The target is a colicin E3/pyocin S6 family cytotoxin from the Terrabacteria group, possibly a single domain of it: MTHQLVNEAKANSESAGSRSTGYKPPPKSLESFPNAKVAPRKTPVQGGGGLRKRWKDPKGNIYEWDSQHGAVEKYNKNGKHLGEYDSVTGEQTKPADGTRKVEK

The starting binder is a nanobody of 125 residues: QVQLQESGGGLVQAGGSLRLSCAASGGTFSIYAMGWFRQAPGKEREFVAASYWKSGRTYYADSVRGRFTISRDNAKNTVYLEMNSLKPEDTAVYYCAAVEAPGDAIDSEDPYLFWGQGTQVTVSS

Residues are numbered sequentially along each chain, with no antibody numbering scheme. The site on the target consists of strand residues Lys74 and Tyr85, loop residues Ser32 and Phe33, and a loop running through Thr89, Gly90, Glu91 and Gln92. The nanobody approaches it with Tyr32 in CDR1, with Tyr52, Ser55, Arg57 and Tyr59 in CDR2, and with the CDR3 stretch from Gly103 to Ile106.

All structures and outcomes here are in silico predictions, and none is a measurement of binding. Each variant carries swaps in the nanobody and is compared with the parent sequence, the best design up to that point.

## Variant 1: positions 55 and 57

With tyrosine in place of Ser55 and phenylalanine in place of Arg57, the variant scores far below the parent sequence. Both original CDR2 residues engage the target's Glu91, serine by a hydrogen bond and arginine by a salt bridge. The variant has no reliable pose. Bulky rings probably make poor substitutes around this carboxylate, though the two swaps cannot be judged separately.

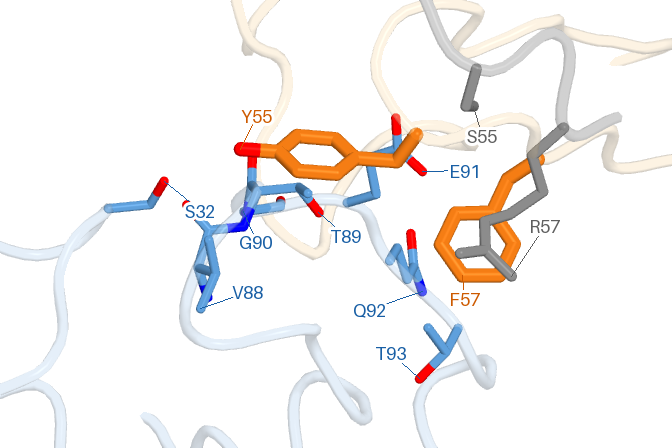
Tyrosine in place of Ser55 and phenylalanine in place of Arg57, laid onto the parent's pose near target residues Thr89 to Gln92, with old side chains gray, new ones orange and the target blue. Only one of the repeated predictions is pictured each time, with dashes for its possible hydrogen bonds; the text counts only contacts that most of the models share.

## Variant 2: positions 52 and 107

Aspartate in place of Tyr52, together with glutamate in place of Asp107, ranks far worse. Tyr52 rests against the target's Glu91 and hydrogen-bonds to the backbone of Gln92, whereas Asp107 in CDR3 only grazes target Gln92 and Pro95. No convincing complex forms in the model. Aspartate would remove the ring and bring a like charge near Glu91, but the other swap may contribute too.

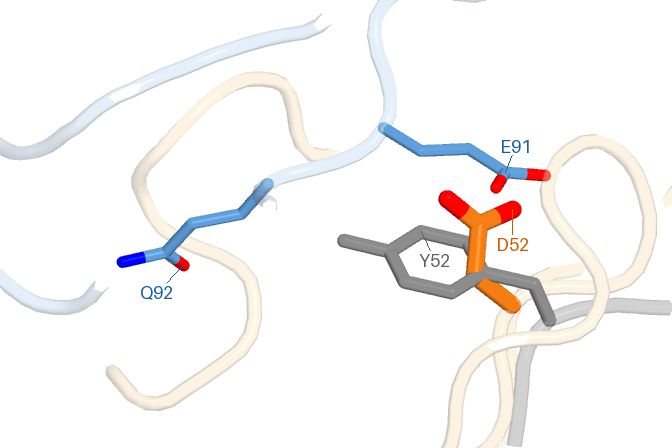
Aspartate in place of Tyr52, overlaid on the parent's pose beside target Glu91 and Gln92.

## Variant 3: position 52

Arginine in place of Tyr52 is predicted to bind far more weakly. A positive charge might seem a good match for the target's Glu91, yet the binder's placement becomes uncertain. Arginine's flexible chain apparently cannot replace a flat ring that both covers Glu91 and holds a hydroxyl by the Gln92 backbone.

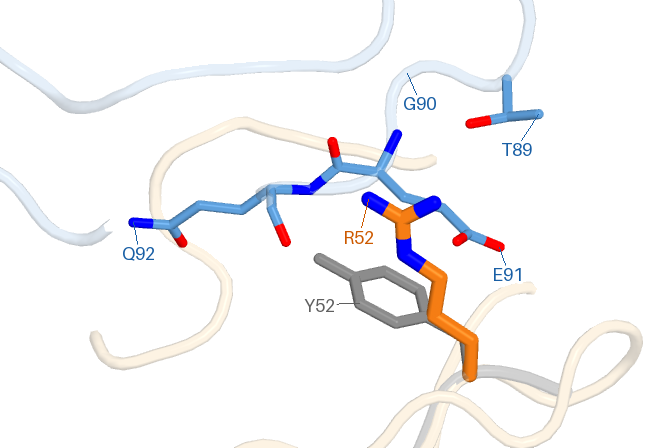
Arginine in place of Tyr52, laid onto the parent's pose with target Thr89, Gly90, Glu91 and Gln92.

## Variant 4: positions 102 and 107

Glutamine in place of Pro102 and histidine in place of Asp107 are strongly disfavored by the calculation. Pro102 only brushes the target's Ser32, Thr89 and Gly90, and Asp107 is similarly peripheral. Such light contacts do not explain why the variant lacks a dependable pose. A change in the shape of CDR3 is one possibility.

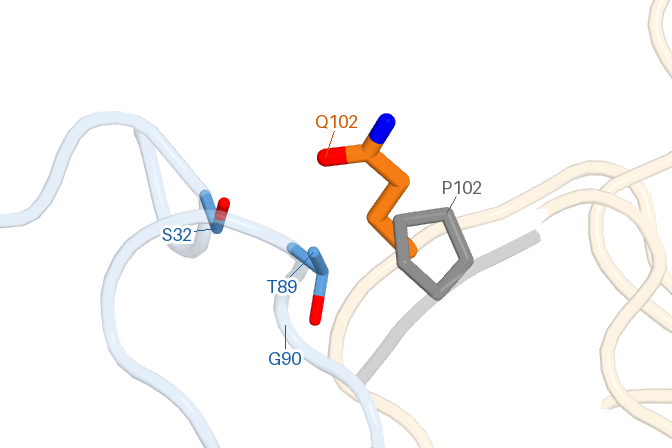
Glutamine in place of Pro102, with target Ser32, Thr89 and Gly90.

## Variant 5: positions 59 and 103

The variant with glutamate in place of Tyr59 and arginine in place of Gly103 underperforms by a wide margin in silico. In the parent sequence, Tyr59 lies against target Gln92 and Pro95, while the Gly103 backbone hydrogen-bonds to target Lys74 and to the backbone of Gly90. The model cannot place the variant with confidence. So close an approach may leave no room for arginine, although either swap could be responsible.

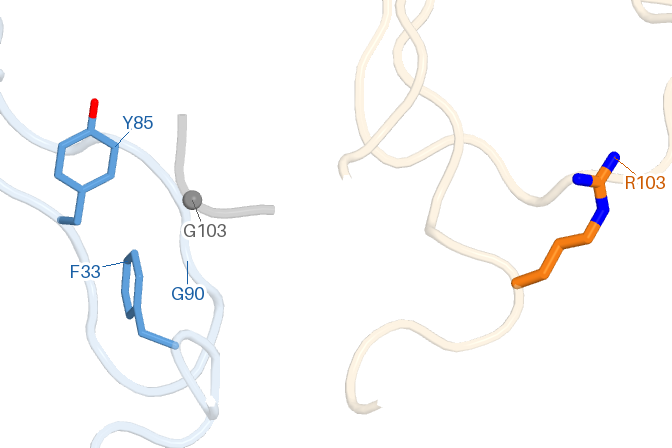
Arginine in place of Gly103, superposed on the parent's pose near target Phe33, Tyr85 and Gly90.

## Variant 6: positions 52 and 104

Leucine in place of Tyr52, paired with glutamate in place of Asp104, scores far below the parent sequence. Asp104 in CDR3 forms a salt bridge with the target's Lys74. Glutamate keeps that charge on a longer arm, while leucine lacks both the ring and the hydroxyl of Tyr52. With no settled pose, the fate of the salt bridge is unknown.

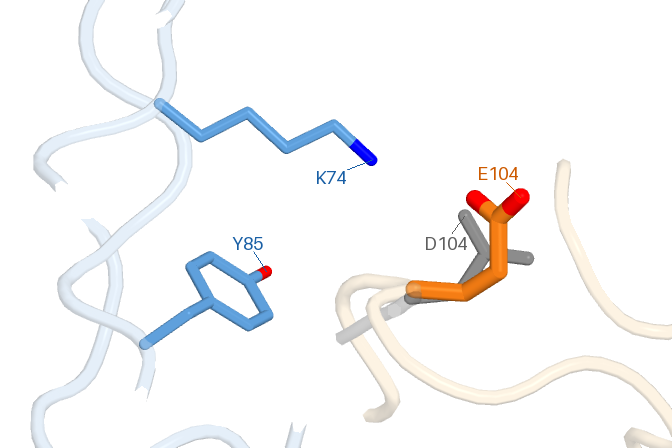
Glutamate in place of Asp104, with target Lys74 and Tyr85.

## Variant 7: positions 52 and 106

With serine in place of Tyr52 and serine in place of Ile106, predicted binding is much weaker. Both original residues hydrogen-bond to the target's Gln92, Ile106 through its own backbone. The variant has no clear docking position. Serine retains a hydroxyl at 52 but is probably too short to reach where tyrosine does, and the effect at 106 is not isolated.

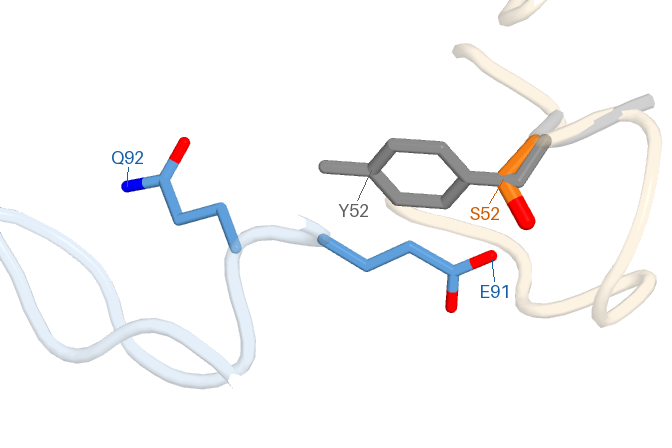
Serine in place of Tyr52, laid onto the parent's pose by target Glu91 and Gln92.

## Variant 8: position 107

Valine in place of Asp107 ranks worse. The aspartate makes only glancing contact with target Gln92 and Pro95, yet the variant has no trustworthy pose. The contacts leave this unexplained, and Asp107 may instead help shape CDR3.

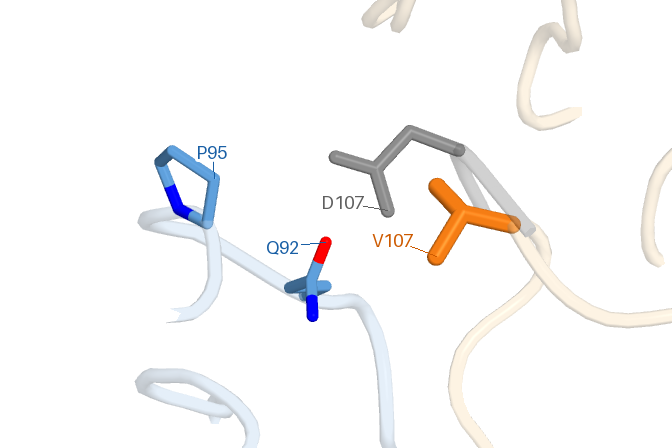
Valine in place of Asp107, with target Gln92 and Pro95.

## Variant 9: position 52

Alanine in place of Tyr52 is heavily disfavored by the calculation. A methyl group can supply neither the packing against target Glu91 nor the hydrogen bond to the Gln92 backbone, and no firm pose emerges. This lone swap suggests that losing the tyrosine would be enough to account for the earlier paired results at 52.

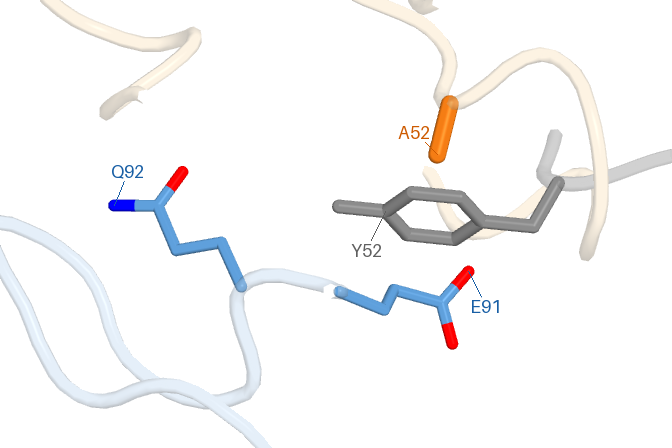
Alanine in place of Tyr52, beside target Glu91 and Gln92.

## Variant 10: positions 55 and 105

Lysine in place of Ser55 and serine in place of Ala105 together score far below the parent sequence. Ser55 hydrogen-bonds to target Glu91, and the Ala105 backbone to target Tyr85. The modelled arrangement becomes unreliable. Lysine may be too long for the serine's spot despite its complementary charge, or position 105 may not accept a hydroxyl.

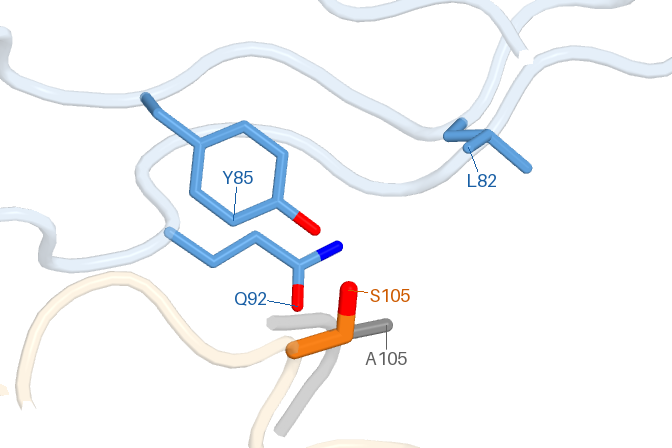
Serine in place of Ala105, overlaid on the parent's pose near target Leu82, Tyr85 and Gln92.

## Variant 11: positions 52 and 106

Glycine in place of Tyr52 with threonine in place of Ile106 ranks far worse. Glycine removes the side chain that meets target Glu91 and Gln92, and the complex is left poorly defined. Threonine could in principle keep the backbone bond from 106 to Gln92, but this pairing cannot show whether it is tolerated.

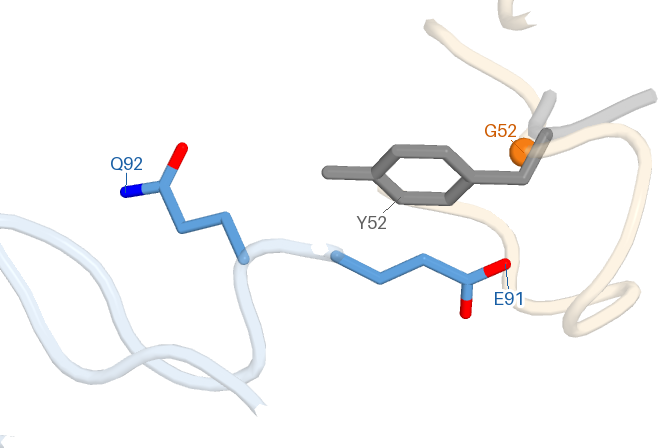
Glycine in place of Tyr52, laid onto the parent's pose with target Glu91 and Gln92.

## Variant 12: position 104

Leucine in place of Asp104 outperforms the parent sequence in silico. The salt bridge to target Lys74 disappears, and leucine makes only light contact with Lys74, Tyr85 and Gln92. The contacts alone do not explain the gain. One possibility is that stripping water from the aspartate costs more than its salt bridge returns. Leu104 is carried forward in the new parent sequence.

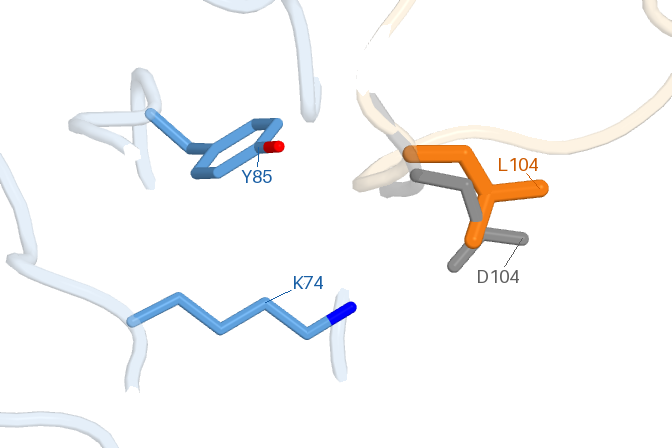
Leucine in place of Asp104, with target Lys74 and Tyr85.

## Variant 13: positions 103 and 105

With lysine in place of Gly103 and valine in place of Ala105, the variant is predicted to bind far more weakly. The original residues present their backbones to the target, Gly103 to Lys74 and Gly90, and Ala105 to Tyr85. No credible pose remains. Added bulk at either position could push CDR3 away from the surface.

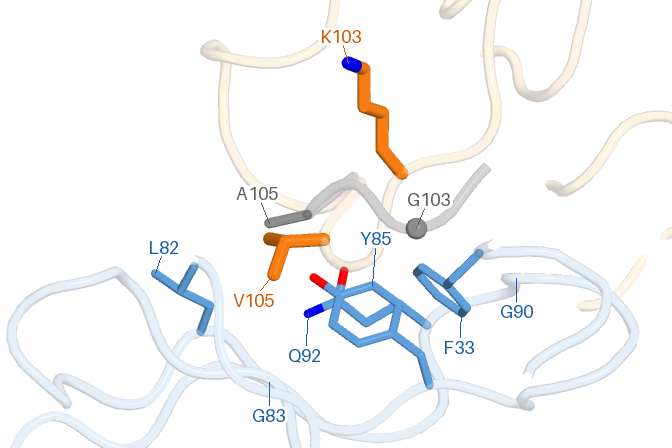
Lysine in place of Gly103 and valine in place of Ala105, superposed on the parent's pose near target Phe33, Leu82, Tyr85 and Gly90.

## Variant 14: position 102

Lysine in place of Pro102 scores about level with the parent sequence. Proline now sits against target Gly90, whereas lysine lies against target Ser32 and hydrogen-bonds to it. The binder's Tyr59 also picks up contact with target Lys94. The exchange appears roughly even, and Pro102 stays.

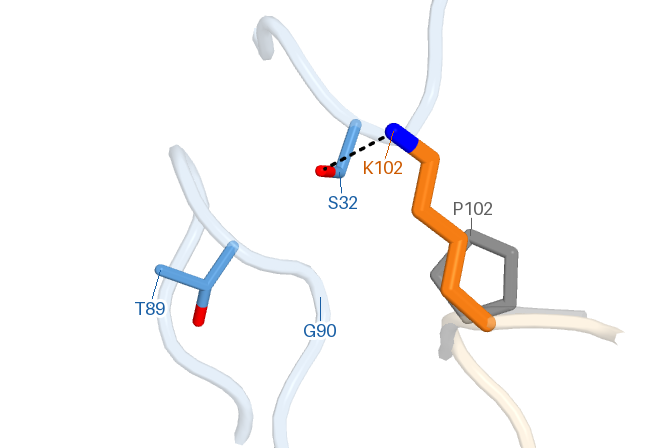
Lysine in place of Pro102, with target Ser32, Thr89 and Gly90.

## Variant 15: position 59

Arginine in place of Tyr59 underperforms in silico. Packing against target Gln92 and Pro95 gives way to a hydrogen bond with Gln92. Elsewhere, the binder's Tyr32 gains packing on target Gly90 and Glu91, and Ile106 loses its backbone bond to Gln92. These mixed changes give no clear cause, though a positive charge near the target's Lys94 may be unfavorable.

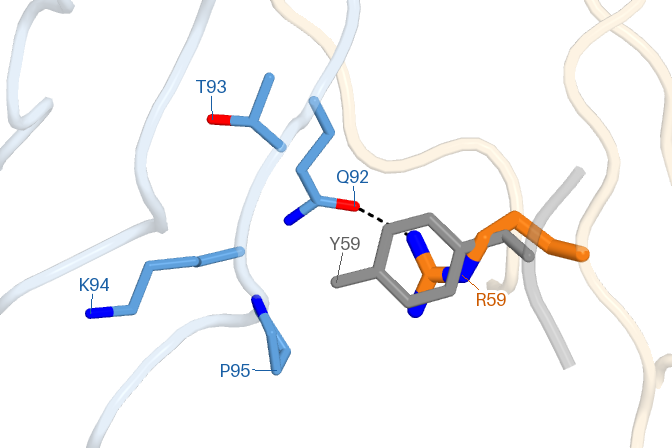
Arginine in place of Tyr59, alongside target Gln92, Thr93, Lys94 and Pro95.

## Variant 16: position 103

Lysine in place of Gly103 ranks far worse. The glycine's backbone bonds to target Lys74 and Gly90 give way to an unresolved pose. This swap is damaging without any change at 105, and it agrees with the earlier arginine variant. A long, positive side chain probably either crowds the target or distorts the CDR3 backbone.

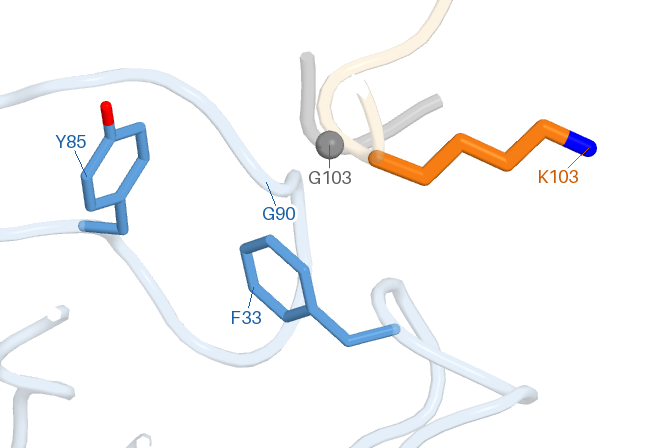
Lysine in place of Gly103, with target Phe33, Tyr85 and Gly90.

## Variant 17: position 59

Valine in place of Tyr59 is favored by the calculation. The packing on target Gln92 and Pro95 goes, and valine has no persistent target contact. The binder's Arg57 gains a hydrogen bond to the Gln92 backbone, while Ala105 and Ile106 lose their backbone bonds to Tyr85 and Gln92, respectively.

A small neutral side chain may let Arg57 settle against the target loop in a way that tyrosine and arginine do not. Since the Ile106 bond is lost here too, its loss is unlikely to explain the Arg59 result by itself. Val59 joins Leu104 in the parent sequence.

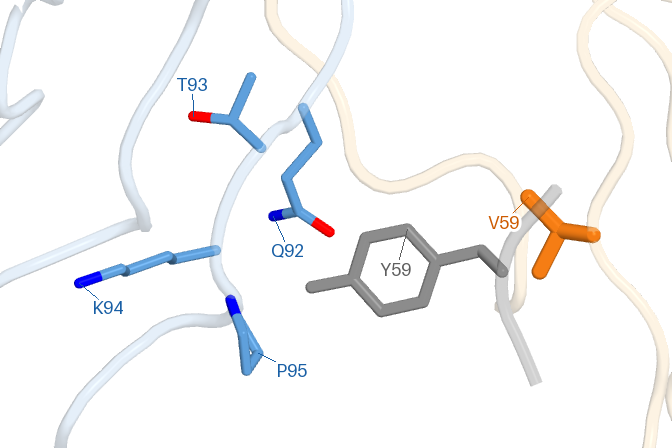
Valine in place of Tyr59, alongside target Gln92, Thr93, Lys94 and Pro95.

## Variant 18: position 105

Histidine in place of Ala105 scores far below the parent sequence. Alanine now only skims target Tyr85 and Gln92, yet the histidine variant cannot be positioned reliably. Space may be tight here, which would also fit the paired variants containing serine or valine at 105.

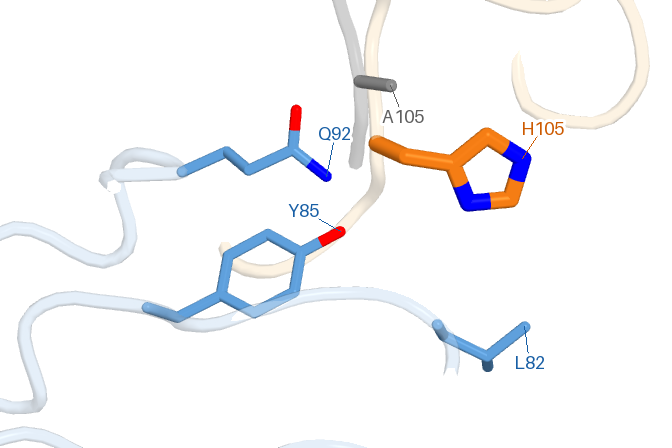
Histidine in place of Ala105, with target Leu82, Tyr85 and Gln92.

## Variant 19: positions 32 and 104

Phenylalanine in place of Tyr32, together with valine in place of Leu104, is predicted to bind more tightly. Tyr32 hydrogen-bonds to the target backbone at Thr89, Gly90 and Glu91. Phenylalanine lacks the hydroxyl and instead lays its ring against Gly90 and Glu91. Valine remains peripheral, lightly touching target Tyr85, Gly90 and Gln92 where leucine touched Lys74, Tyr85 and Gln92.

A closer ring fit or a more compact residue at 104 could be responsible, and neither swap can be credited alone. Both are kept.

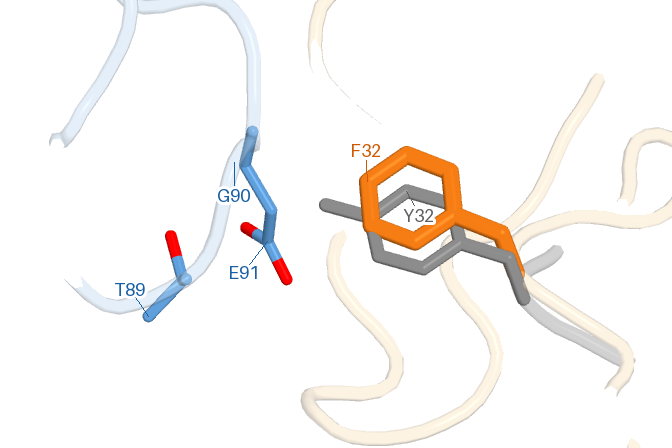
Phenylalanine in place of Tyr32, with target Thr89, Gly90 and Glu91.

## The resulting design

The best design overall has phenylalanine in place of Tyr32, valine in place of Tyr59 and valine in place of Asp104. It ranks far better than the starting nanobody, and its interface is predicted with confidence.

Its sequence is: QVQLQESGGGLVQAGGSLRLSCAASGGTFSIFAMGWFRQAPGKEREFVAASYWKSGRTVYADSVRGRFTISRDNAKNTVYLEMNSLKPEDTAVYYCAAVEAPGVAIDSEDPYLFWGQGTQVTVSS

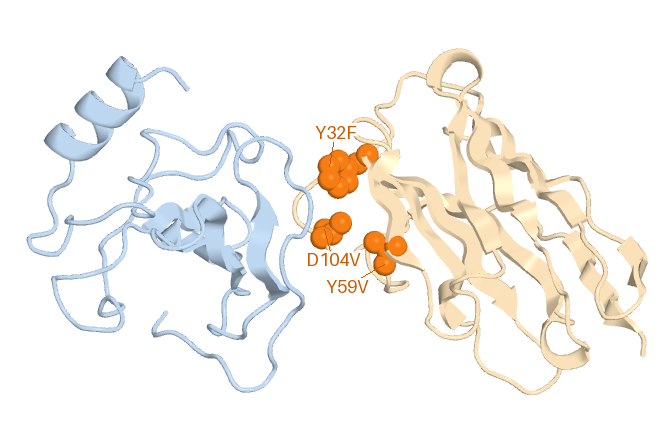
The whole final complex, with the target pale blue, the binder pale orange and the side chains that differ from the start as orange spheres.

## What this target wants from a binder

The predictions favor a binder built around the target's Gly90, Glu91 and Gln92. Binder Tyr52 covers Glu91 and hydrogen-bonds to the Gln92 backbone, and every replacement tried is disfavored, though no other aromatic residue is tested. Ser55 and Arg57 give Glu91 a short hydrogen-bonding partner and a positive charge, with Arg57 also reaching the Gln92 backbone. Both are replaced only in paired swaps, so their individual importance is less certain. Phe32 adds a ring against Gly90 and Glu91.

In CDR3, the calculation favors glycine at 103, whose backbone bonds to target Lys74 and Gly90, and a small alanine at 105. Pro102 rests against target Ser32 and Gly90, and lysine does about as well there when tested. Aliphatic side chains are favored at 59 and 104, valine at both in the best design, even though they hardly contact the target and replace residues that did.

The swaps that the predictions argue against are removing Tyr52, adding a long basic side chain at 103, and placing histidine at 105, arginine at 59 or valine at 107. An extra hydrogen bond or a seemingly complementary charge does not by itself improve predicted binding at this site.